Student: I want to understand the surface of the target that this binder covers. The target is the RNA polymerase subunit Rpo4 from an unclassified Bathyarchaeota, and the binder is a nanobody. I have both sequences, numbered straight along each chain rather than by an antibody scheme.
Target: MQGDPLPYKVINSHPISNPEAKKILSSIGEENLDQFQKRTLDYTTKFSKVDAETAEKLIKELTTKFELTEVEAIEIVNCMPKTVEELRTFFAGGRRIIEMEKLNAIIDLLNAHSS
Starting binder: QVQLQESGGGLVQAGGSLRLSCAASGYTFGILATGWYRQAPGKEREFVAAISSGGGTNYADSVKGRFTISRDNAKNTVYLQMNSLKPEDTAVYYCAALGNLGQFYLYWGQGTQVTVSS

Folding the sequences together gives this model.
């Protein structure tokens, strides 16, 4: 018996970058966090390379203009790689072949938003 | 992993009160904060209130003094008590939770409609 197509799947969760998590935790106020949450805030602060607004812009551009997956874009923005060699590791551990022109364009984008 | 279920929405007259509930199920140990967002027709989703797992709270300026967020840890449920409701509070209200499972995730409920009539 041939079944009907499944209805559209509603996605009720999504990953977010370290800078975005930092922003959410900071908005509650550090004085209002318990010890575990303060450690989490410290982690996101230490390992965020850009602020949340920049991270959101970069993830959007990486997923739309460069057609990366959301997970790839988040991992790249959490790391802010500086070289093509570093960047290549985010694509199936380096096994997915991305043309050099595209890799260079991504590095240029990241460098333009780096401090 | 985490599922959020809102309840308590409905139709209420201006000046009235309503209490929304957000029950969390699944792997709730990693939840760091739970909050409410709302979206009126034709507008962007906006922050309303949040409570951390340690009890700290934050509110949007437009709801301060009228809305109170609280948590019942035994029921894994977060509440939004909405008093002195105004027609501009009309929106779909969404529960959201920030979780950390080695990767940060933002979880969303399905939304519950609140309609405030004059």
């Amino acid at each position: 018996m041939q079944g009907d197509p499944l209805p559209y799947k509603v996605i009720n969760s999504h990953p977010i970058s370290n800078p975005e998590a930092k922003k959410i935790l900071s908005s509650i106020g550090e004085e209002n966090l318990d010890q575990f949450q303060k450690r989490t805030l410290d982690y996101t602060t230490k390992f965020s390379k850009v602020d949340a607004e920049t991270a959101e812009k970069l993830i959007k551009e990486l997923t739309t203009k460069f057609e990366l997956t959301e997970v790839e874009a988040i991992e790249i923005v959490n790391c802010m790689p500086k070289t093509v060699e570093e960047l290549r590791t985010f694509f199936a551990g380096g096994r997915r072949i991305i043309e050099m022109e595209k890799l260079n364009a991504i590095i240029d984008l990241l460098n333009a938003h780096s401090s | 992993q985490v599922q959020l279920q809102e309840s308590g929405g409905g139709l209420v007259q201006a000046g009235g009160s309503l209490r929304l509930s957000c029950a969390a199920s699944g792997y709730t140990f990693g939840i760091l904060a739970t909050g409410w967002y709302r979206q009126a027709p034709g507008k962007e989703r906006e922050f309303v209130a949040a409570i951390s797992s340690g009890g700290g709270t934050n509110y949007a300026d437009s709801v301060k003094g009228r809305f109170t967020i609280s948590r019942d840890n035994a029921k894994n449920t977060v509440y939004l008590q909405m008093n002195s409701l105004k027609p501009e509070d009309t929106a779909v209200y969404y529960c959201a939770a920030l979780g950390n499972l080695g990767q940060f995730y933002l979880y969303w409920g399905q939304g519950t409609q609140v309609t405030v009539s004059s």

Tutor: The surface has two parts. One is a strand, N12 to P15, running into I16. The other is a helical face with greasy residues such as A21, I24, L25, I28 and F36, and polar ones such as Q37 and T40. In the starting design, the binder's CDR3 lies along the strand: the backbones of F104 and L106 pair with those of I16 and H14, and the framework residue W108 pairs with N12. F104's side chain sits among I16, N18, A21, T40, Y43 and T44. From CDR1, L32 packs on F36. From CDR2, S52, S53 and N58 make hydrogen bonds. All of this is modelled: nothing has been tested in the lab, and both the structures and the effects on binding are computed.

Student: I'll call the best design so far the parent, which for now is the starting design. The first step is S53P + Q103I + Y105W, one change in CDR2 and two in CDR3. Does it cost us anything in binding to the target?

Tutor: No, it is predicted to gain binding, so all three changes carry forward. S53 gives up a hydrogen bond to Q37, and P53 only grazes Q37 and D34. Q103 packs on P15 and bonds to the backbone of I16, while I103 lies loosely near P15, V71 and E75. W105 keeps Y105's packing on H14 and P15 and adds S13. Since two hydrogen bonds disappear, the contacts don't clearly explain the gain, and nothing here separates the three changes.

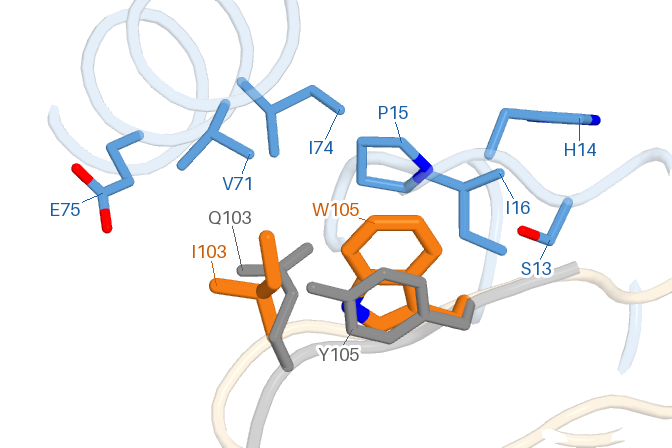
The binder changes Y105W and Q103I near target residues S13, H14, P15, I16 and V71, with old side chains in gray, new ones in orange and the target in blue. Here and below, any dashes link polar atoms that lie close in one sampled model; the description keeps to bonds found in a majority of the models.

Student: Next is G56N in CDR2. Does it strengthen the binding of the binder to the target?

Tutor: Yes, the model expects stronger binding, and N56 joins the parent. G56 has no side chain and only brushes N32. N56 reaches the backbone of N32 with a hydrogen bond and packs on D34. N58 loses its bond to the backbone of S27, but the trade looks favorable, probably because a polar side chain suits this polar loop.

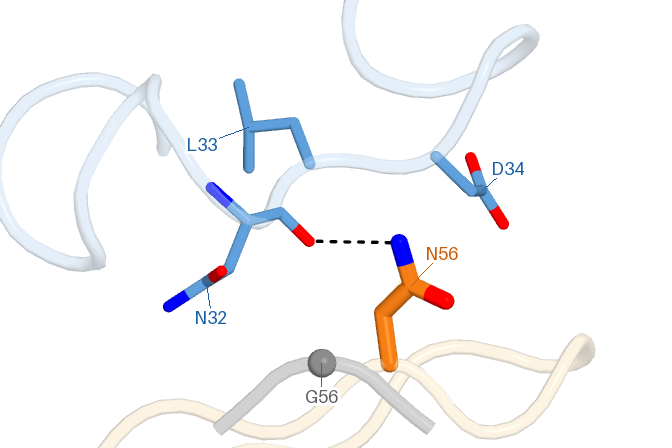
The binder change G56N beside target residues N32, L33 and D34.

Student: Now S52T, also in CDR2. Is this variant a poorer binder of the target than the parent?

Tutor: Yes, a poorer binder by prediction, so S52 stays. In the parent, S52 packs on D34 and hydrogen-bonds to it. T52 packs on L33 instead and loses that bond, although N58 regains its own to the backbone of S27. The likely reason is that a hydrogen bond to a charged residue is worth more here than the extra greasy contact.

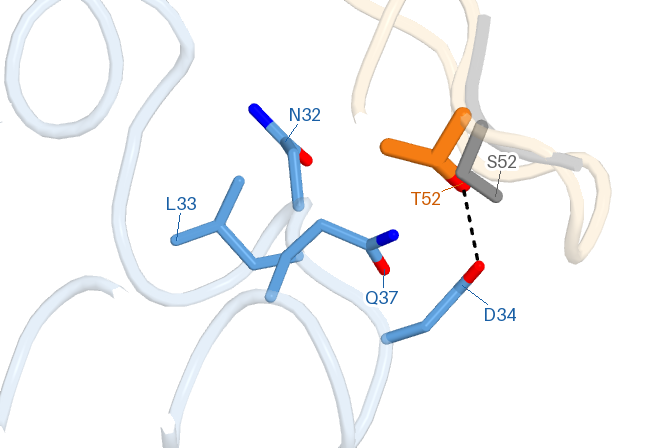
The binder change S52T near target residues N32, L33, D34 and Q37.

Student: A50 is a small CDR2 residue that packs on I28. Does A50M cost us anything in binding?

Tutor: Yes, some binding is lost in the prediction, and the parent keeps A50. M50 still packs on I28, so the contact list shows no clear fault. My inference is size: the longer side chain may be crowded where alanine fits.

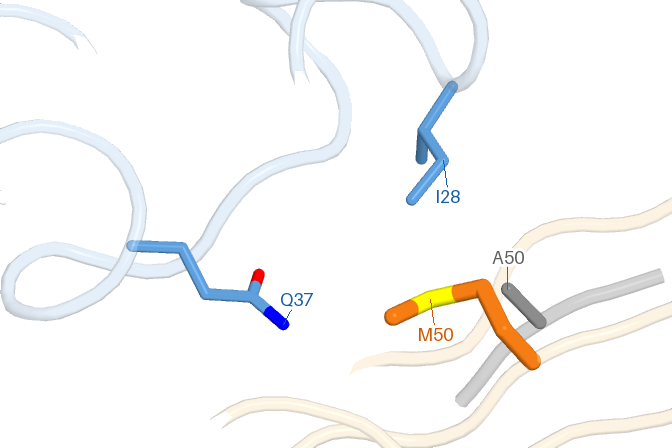
The binder change A50M facing target residues I28 and Q37.

Student: The next step joins a CDR1 change to two in CDR2: A33V + S52T + N56G. Does it strengthen binding?

Tutor: No, predicted binding stays about the same, and the parent is unchanged. V33 packs on I28, which A33 only grazes, though A50 loses its own contact there. T52 again lacks the bond to D34, and G56 gives up N56's bond to the backbone of N32. N58 recovers its bond to the backbone of S27. Perhaps V33's added greasy contact offsets some of the polar losses, but the combination can't prove it.

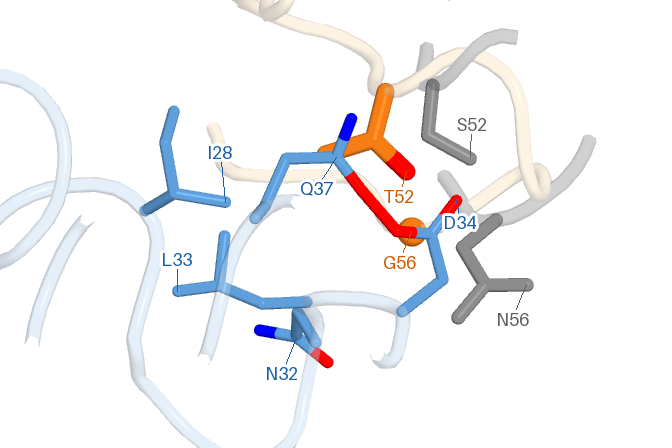
The binder changes S52T and N56G near target residues I28, N32, L33, D34 and Q37.

Student: What about something much larger at that CDR1 position? Is the A33W variant a poorer binder than the parent?

Tutor: Yes, it is modelled as a poorer binder, so A33 remains. W33 packs on I24 and I28, and F104 gains contact with Y43. Yet A50 is no longer packed on I28. More contact does not mean better binding here, possibly because so bulky a ring pushes its neighbors aside.

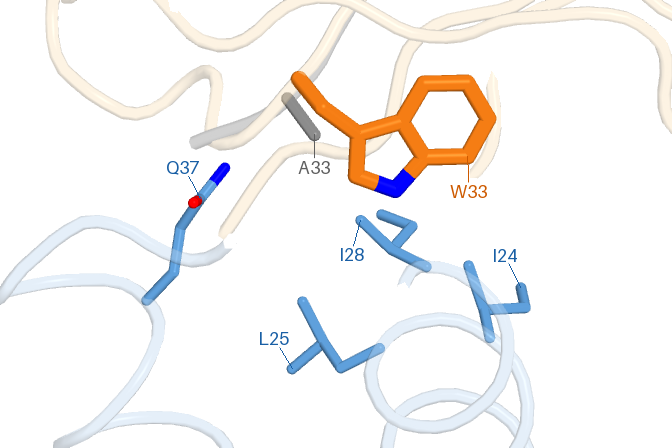
The binder change A33W near target residues I24, L25, I28 and Q37.

Student: Three CDR3 changes come together next: L98I + L106I + Y107V. Do they cost us anything?

Tutor: Yes, a large loss of binding is predicted, and none of them is kept. I98 touches more than L98 did, reaching I16, A21 and I24 as well as L25. I106 keeps the backbone pairing with H14 but swaps packing on I24 for I16. V107 still packs on S13, as Y107 does. The visible damage is next door, where W105 loses H14 and P15. That lost aromatic contact may matter, but the blame can't be divided among the three.

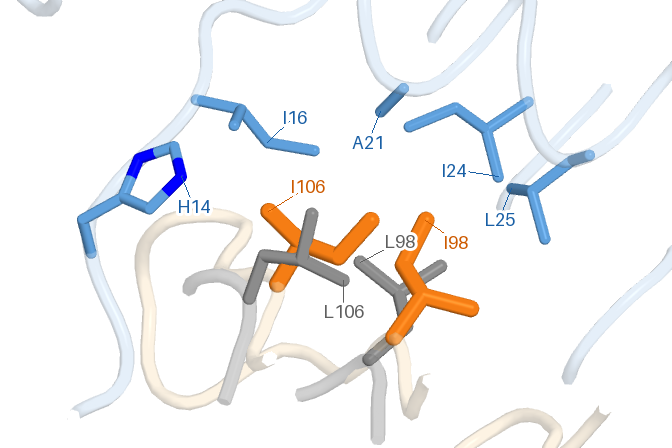
The binder changes L106I and L98I near target residues H14, I16, A21, I24 and L25.

Student: Then N56G + I103Q + W105R, one change in CDR2 and two in CDR3. Does this strengthen binding?

Tutor: No, binding is predicted to get much weaker, and the parent stands. G56 loses the bond to the backbone of N32 and the packing on D34. Q103 packs on P15, and R105 still covers S13, H14 and P15 while adding a hydrogen bond to S13. N58 also regains its bond to the backbone of S27. The contacts alone would not foretell so large a drop. One possible cause is the exchange of a flat aromatic ring for a charged, flexible chain at 105.

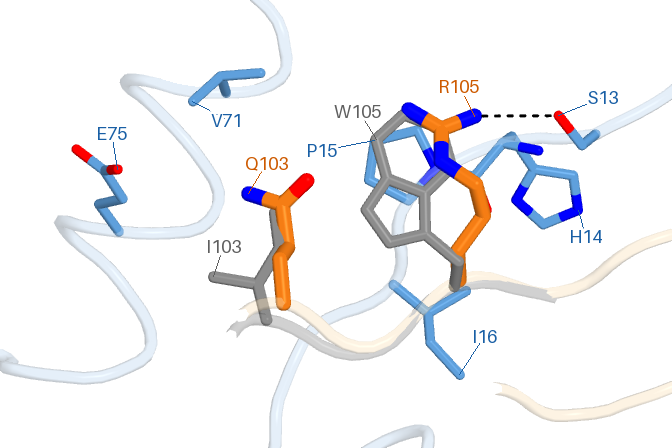
The binder changes W105R and I103Q near target residues S13, H14, P15, I16, V71 and E75.

Student: Another CDR3 trio is L98H + F104M + Y107L. Is that variant a poorer binder than the parent?

Tutor: Yes, a far poorer one in the prediction, so L98, F104 and Y107 stay. In the parent, L98 packs on L25, Y107 packs on S13, and F104 fills the space around I16, N18, A21, T40 and T44. The model cannot place any of the three replacements with certainty, so there are no new contacts to compare. Trading greasy L98 for polar H98 may hurt, but no single change can be blamed.

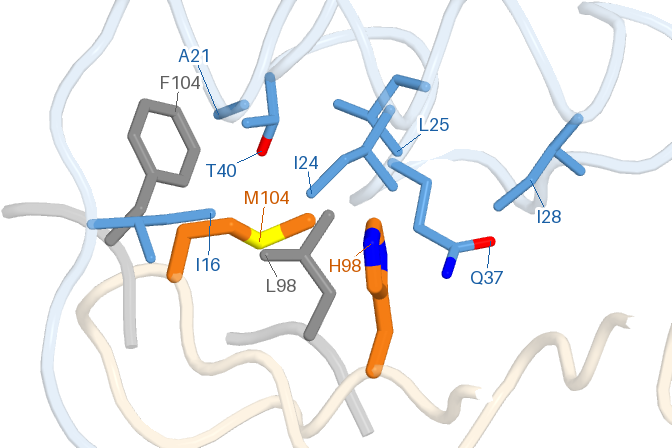
The binder changes F104M and L98H near target residues I16, A21, I24, L25, I28, Q37 and T40.

Student: The next step touches all three loops: L32I + S52G + L106G. What does it cost us in binding?

Tutor: A great deal, according to the prediction, and the parent is unchanged. I32 keeps the packing on F36 and the backbone bond to Q37, and adds T40. G52 has no side chain to hold D34. G106 keeps the backbone pairing with H14 but loses its packing on H14 and I24. P53 and L98 pick up a few contacts, which evidently don't compensate. Two missing side chains are the likeliest cause, though their shares are unknown.

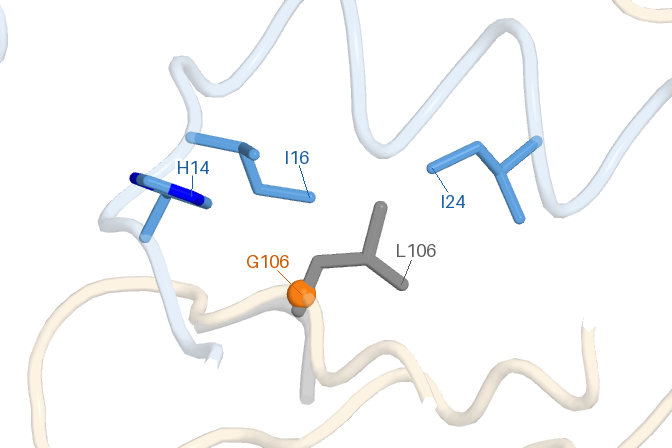
The binder change L106G near target residues H14, I16 and I24.

Student: A50L + G54K + F104M puts two changes in CDR2 and one in CDR3. Does it strengthen the binding?

Tutor: No, much weaker binding is predicted, and all three are dropped. L50 packs on I28 just as A50 does. K54 packs on D34, a pairing of opposite charges that might look helpful. M104 keeps the backbone pairing with I16 but no longer packs on N18 or T44. A slim methionine probably fills that space less well than an aromatic ring, though the other two changes may share the blame.

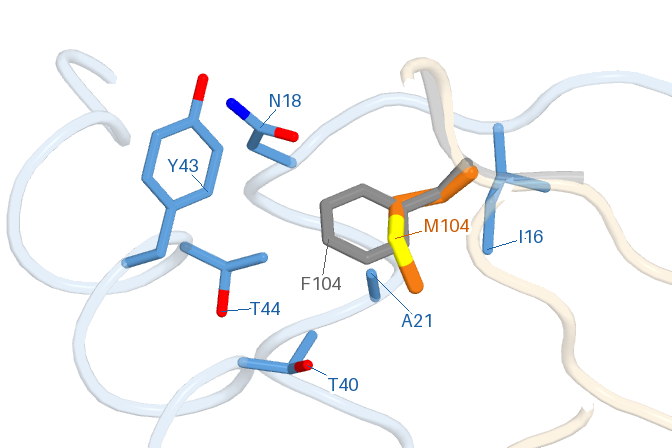
The binder change F104M near target residues I16, N18, A21, T40, Y43 and T44.

Student: A33V and S52T return, this time with T57H in CDR2 while N56 stays. Is A33V + S52T + T57H a poorer binder than the parent?

Tutor: No, it is predicted to be a better one, and all three changes enter the parent. V33 packs on I28. T52 now packs on L33 and D34 and keeps the hydrogen bond to D34 that it lost when changed alone. G54's backbone and N56 also bond to D34, and F104 gains Y43. H57 only grazes N32, as T57 did. The gathering of polar contacts on charged D34 is the likeliest reason, but the gain belongs to the set.

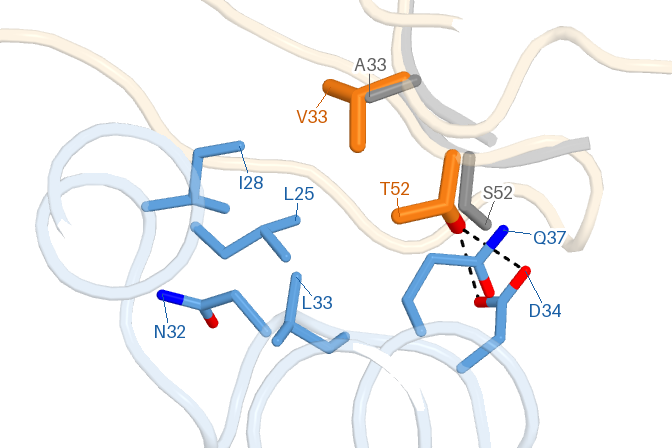
The binder changes S52T and A33V near target residues L25, I28, N32, L33, D34 and Q37.

Student: From that new parent comes T52P + G54E + L106Y. Does it cost us anything?

Tutor: Yes, a large loss is predicted, so the parent holds. P52 and E54 only skim the loop, and the bonds to D34 from T52, G54 and N56 all vanish. Y106 keeps the backbone pairing with H14 and packs on M1, I16 and I24, while W108 gains contacts with I11 and S13. A plausible factor is E54's negative charge beside negative D34, but the three changes aren't separated.

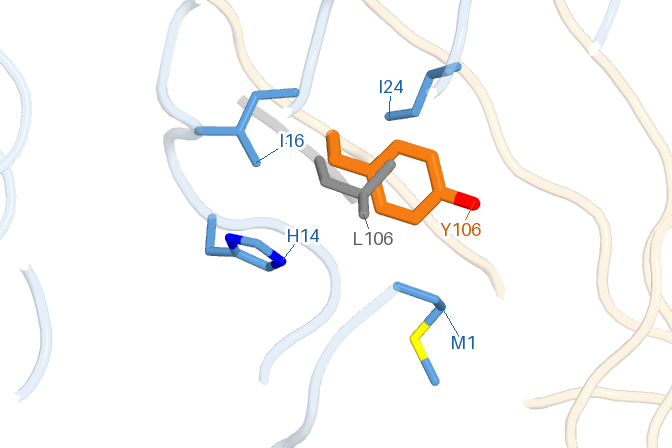
The binder change L106Y near target residues M1, H14, I16 and I24.

Student: Now W105Y alone, in CDR3. Does it strengthen binding?

Tutor: No, binding is expected to stay about the same, and W105 is retained. Y105 still packs on H14 and P15 and gives up only S13. Either aromatic ring seems to serve here, so the tryptophan probably isn't essential.

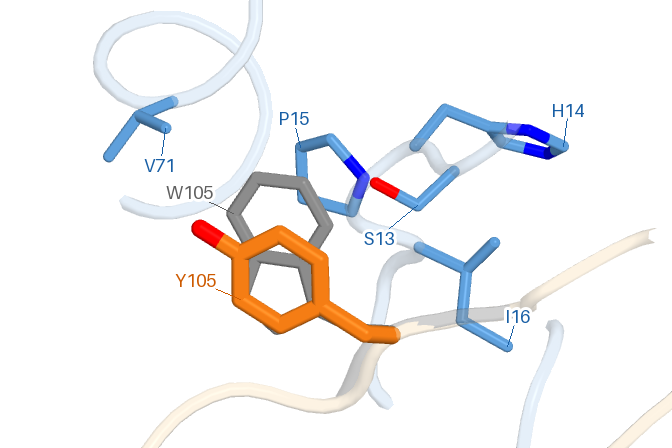
The binder change W105Y near target residues S13, H14, P15, I16 and V71.

Student: And G55D, in CDR2? Is it a poorer binder than the parent?

Tutor: No, an equivalent one by prediction, and G55 stays. G55 merely grazes D34, and D55 makes no lasting contact with the target. W108 gains a hydrogen bond to H14, with no visible benefit. A side chain that points at nothing probably has little effect either way.

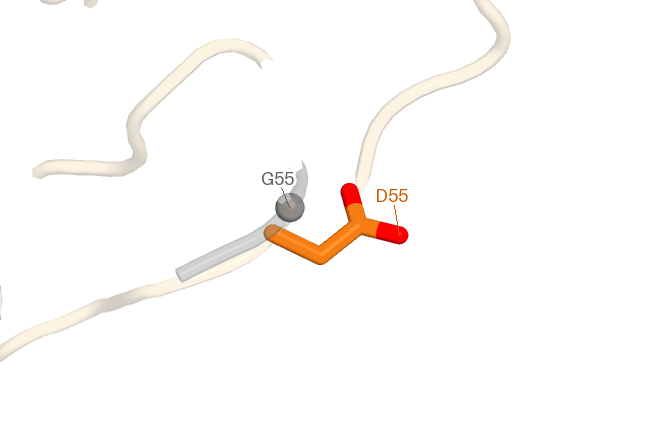
The binder change G55D, with no target residue close enough to be drawn.

Student: Finally, T52S puts the original residue back in CDR2. Does it cost us anything now?

Tutor: Yes, a large loss of binding is predicted, and T52 stays. S52 only skims D34 and Q37, losing the packing on L33 and D34 and the bond to D34. N56 loses its bond to D34 too. S52 did hold D34 when A33 was beside it, so the better residue seems to depend on its neighbors. With V33 present, threonine's extra methyl group may help hold the side chain in place.

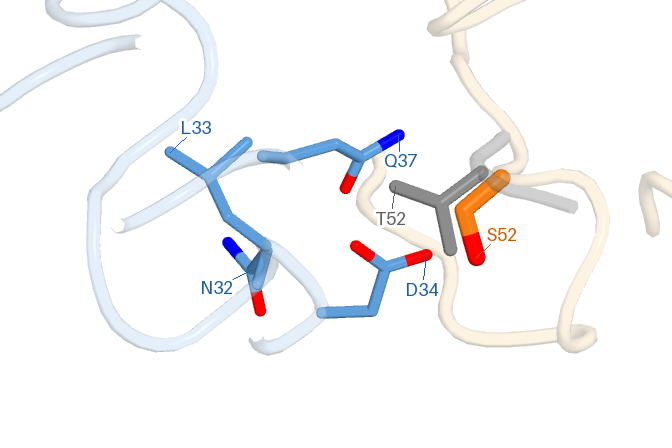
The binder change T52S near target residues N32, L33, D34 and Q37.

Student: So the last parent is the overall best. It differs from the start by A33V, S52T, S53P, G56N, T57H, Q103I and Y105W.
Final binder: QVQLQESGGGLVQAGGSLRLSCAASGYTFGILVTGWYRQAPGKEREFVAAITPGGNHNYADSVKGRFTISRDNAKNTVYLQMNSLKPEDTAVYYCAALGNLGIFWLYWGQGTQVTVSS

Tutor: Yes. It is predicted to bind far better than the start, and its modelled pose is a confident one.

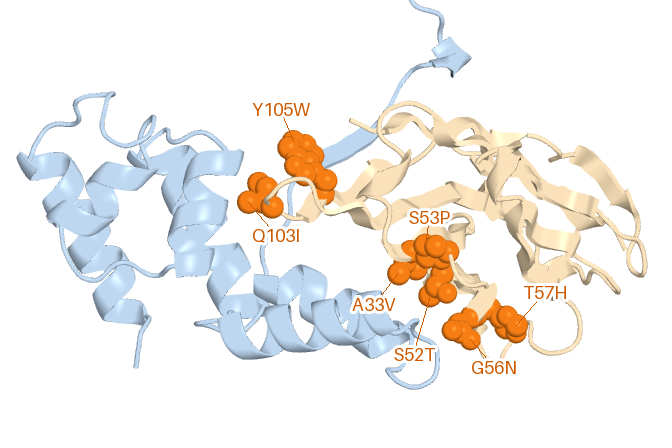
The whole final complex, with the target in pale blue, the binder in pale orange, and the side chains that differ from the start as orange spheres.

Student: What does this target want from a binder, then?

Tutor: Along the strand, the predictions favor a CDR3 that pairs backbones with H14 and I16 and keeps its large side chains. F104 should stay aromatic: methionine appears only in steps with large losses, though never alone. The same doubt applies to L98, L106 and Y107, whose replacements all came in losing groups. Position 105 wants an aromatic ring, tryptophan or tyrosine, and arginine looks risky. I103 looks preferable to glutamine, again only from mixed steps.

Against I28, the predictions favor modest greasy side chains: alanine at 50, and valine at 33 when T52 is beside it. Tryptophan at 33 and methionine at 50 each lose binding alone.

Around N32 and D34, they favor small polar side chains that can hydrogen-bond: N56, and T52 together with V33. Position 54 is best left as glycine, since lysine and glutamate both appear in losing groups, while 55 seems tolerant. Above all, avoid judging a change by its number of contacts, and check its neighbors before reusing it elsewhere.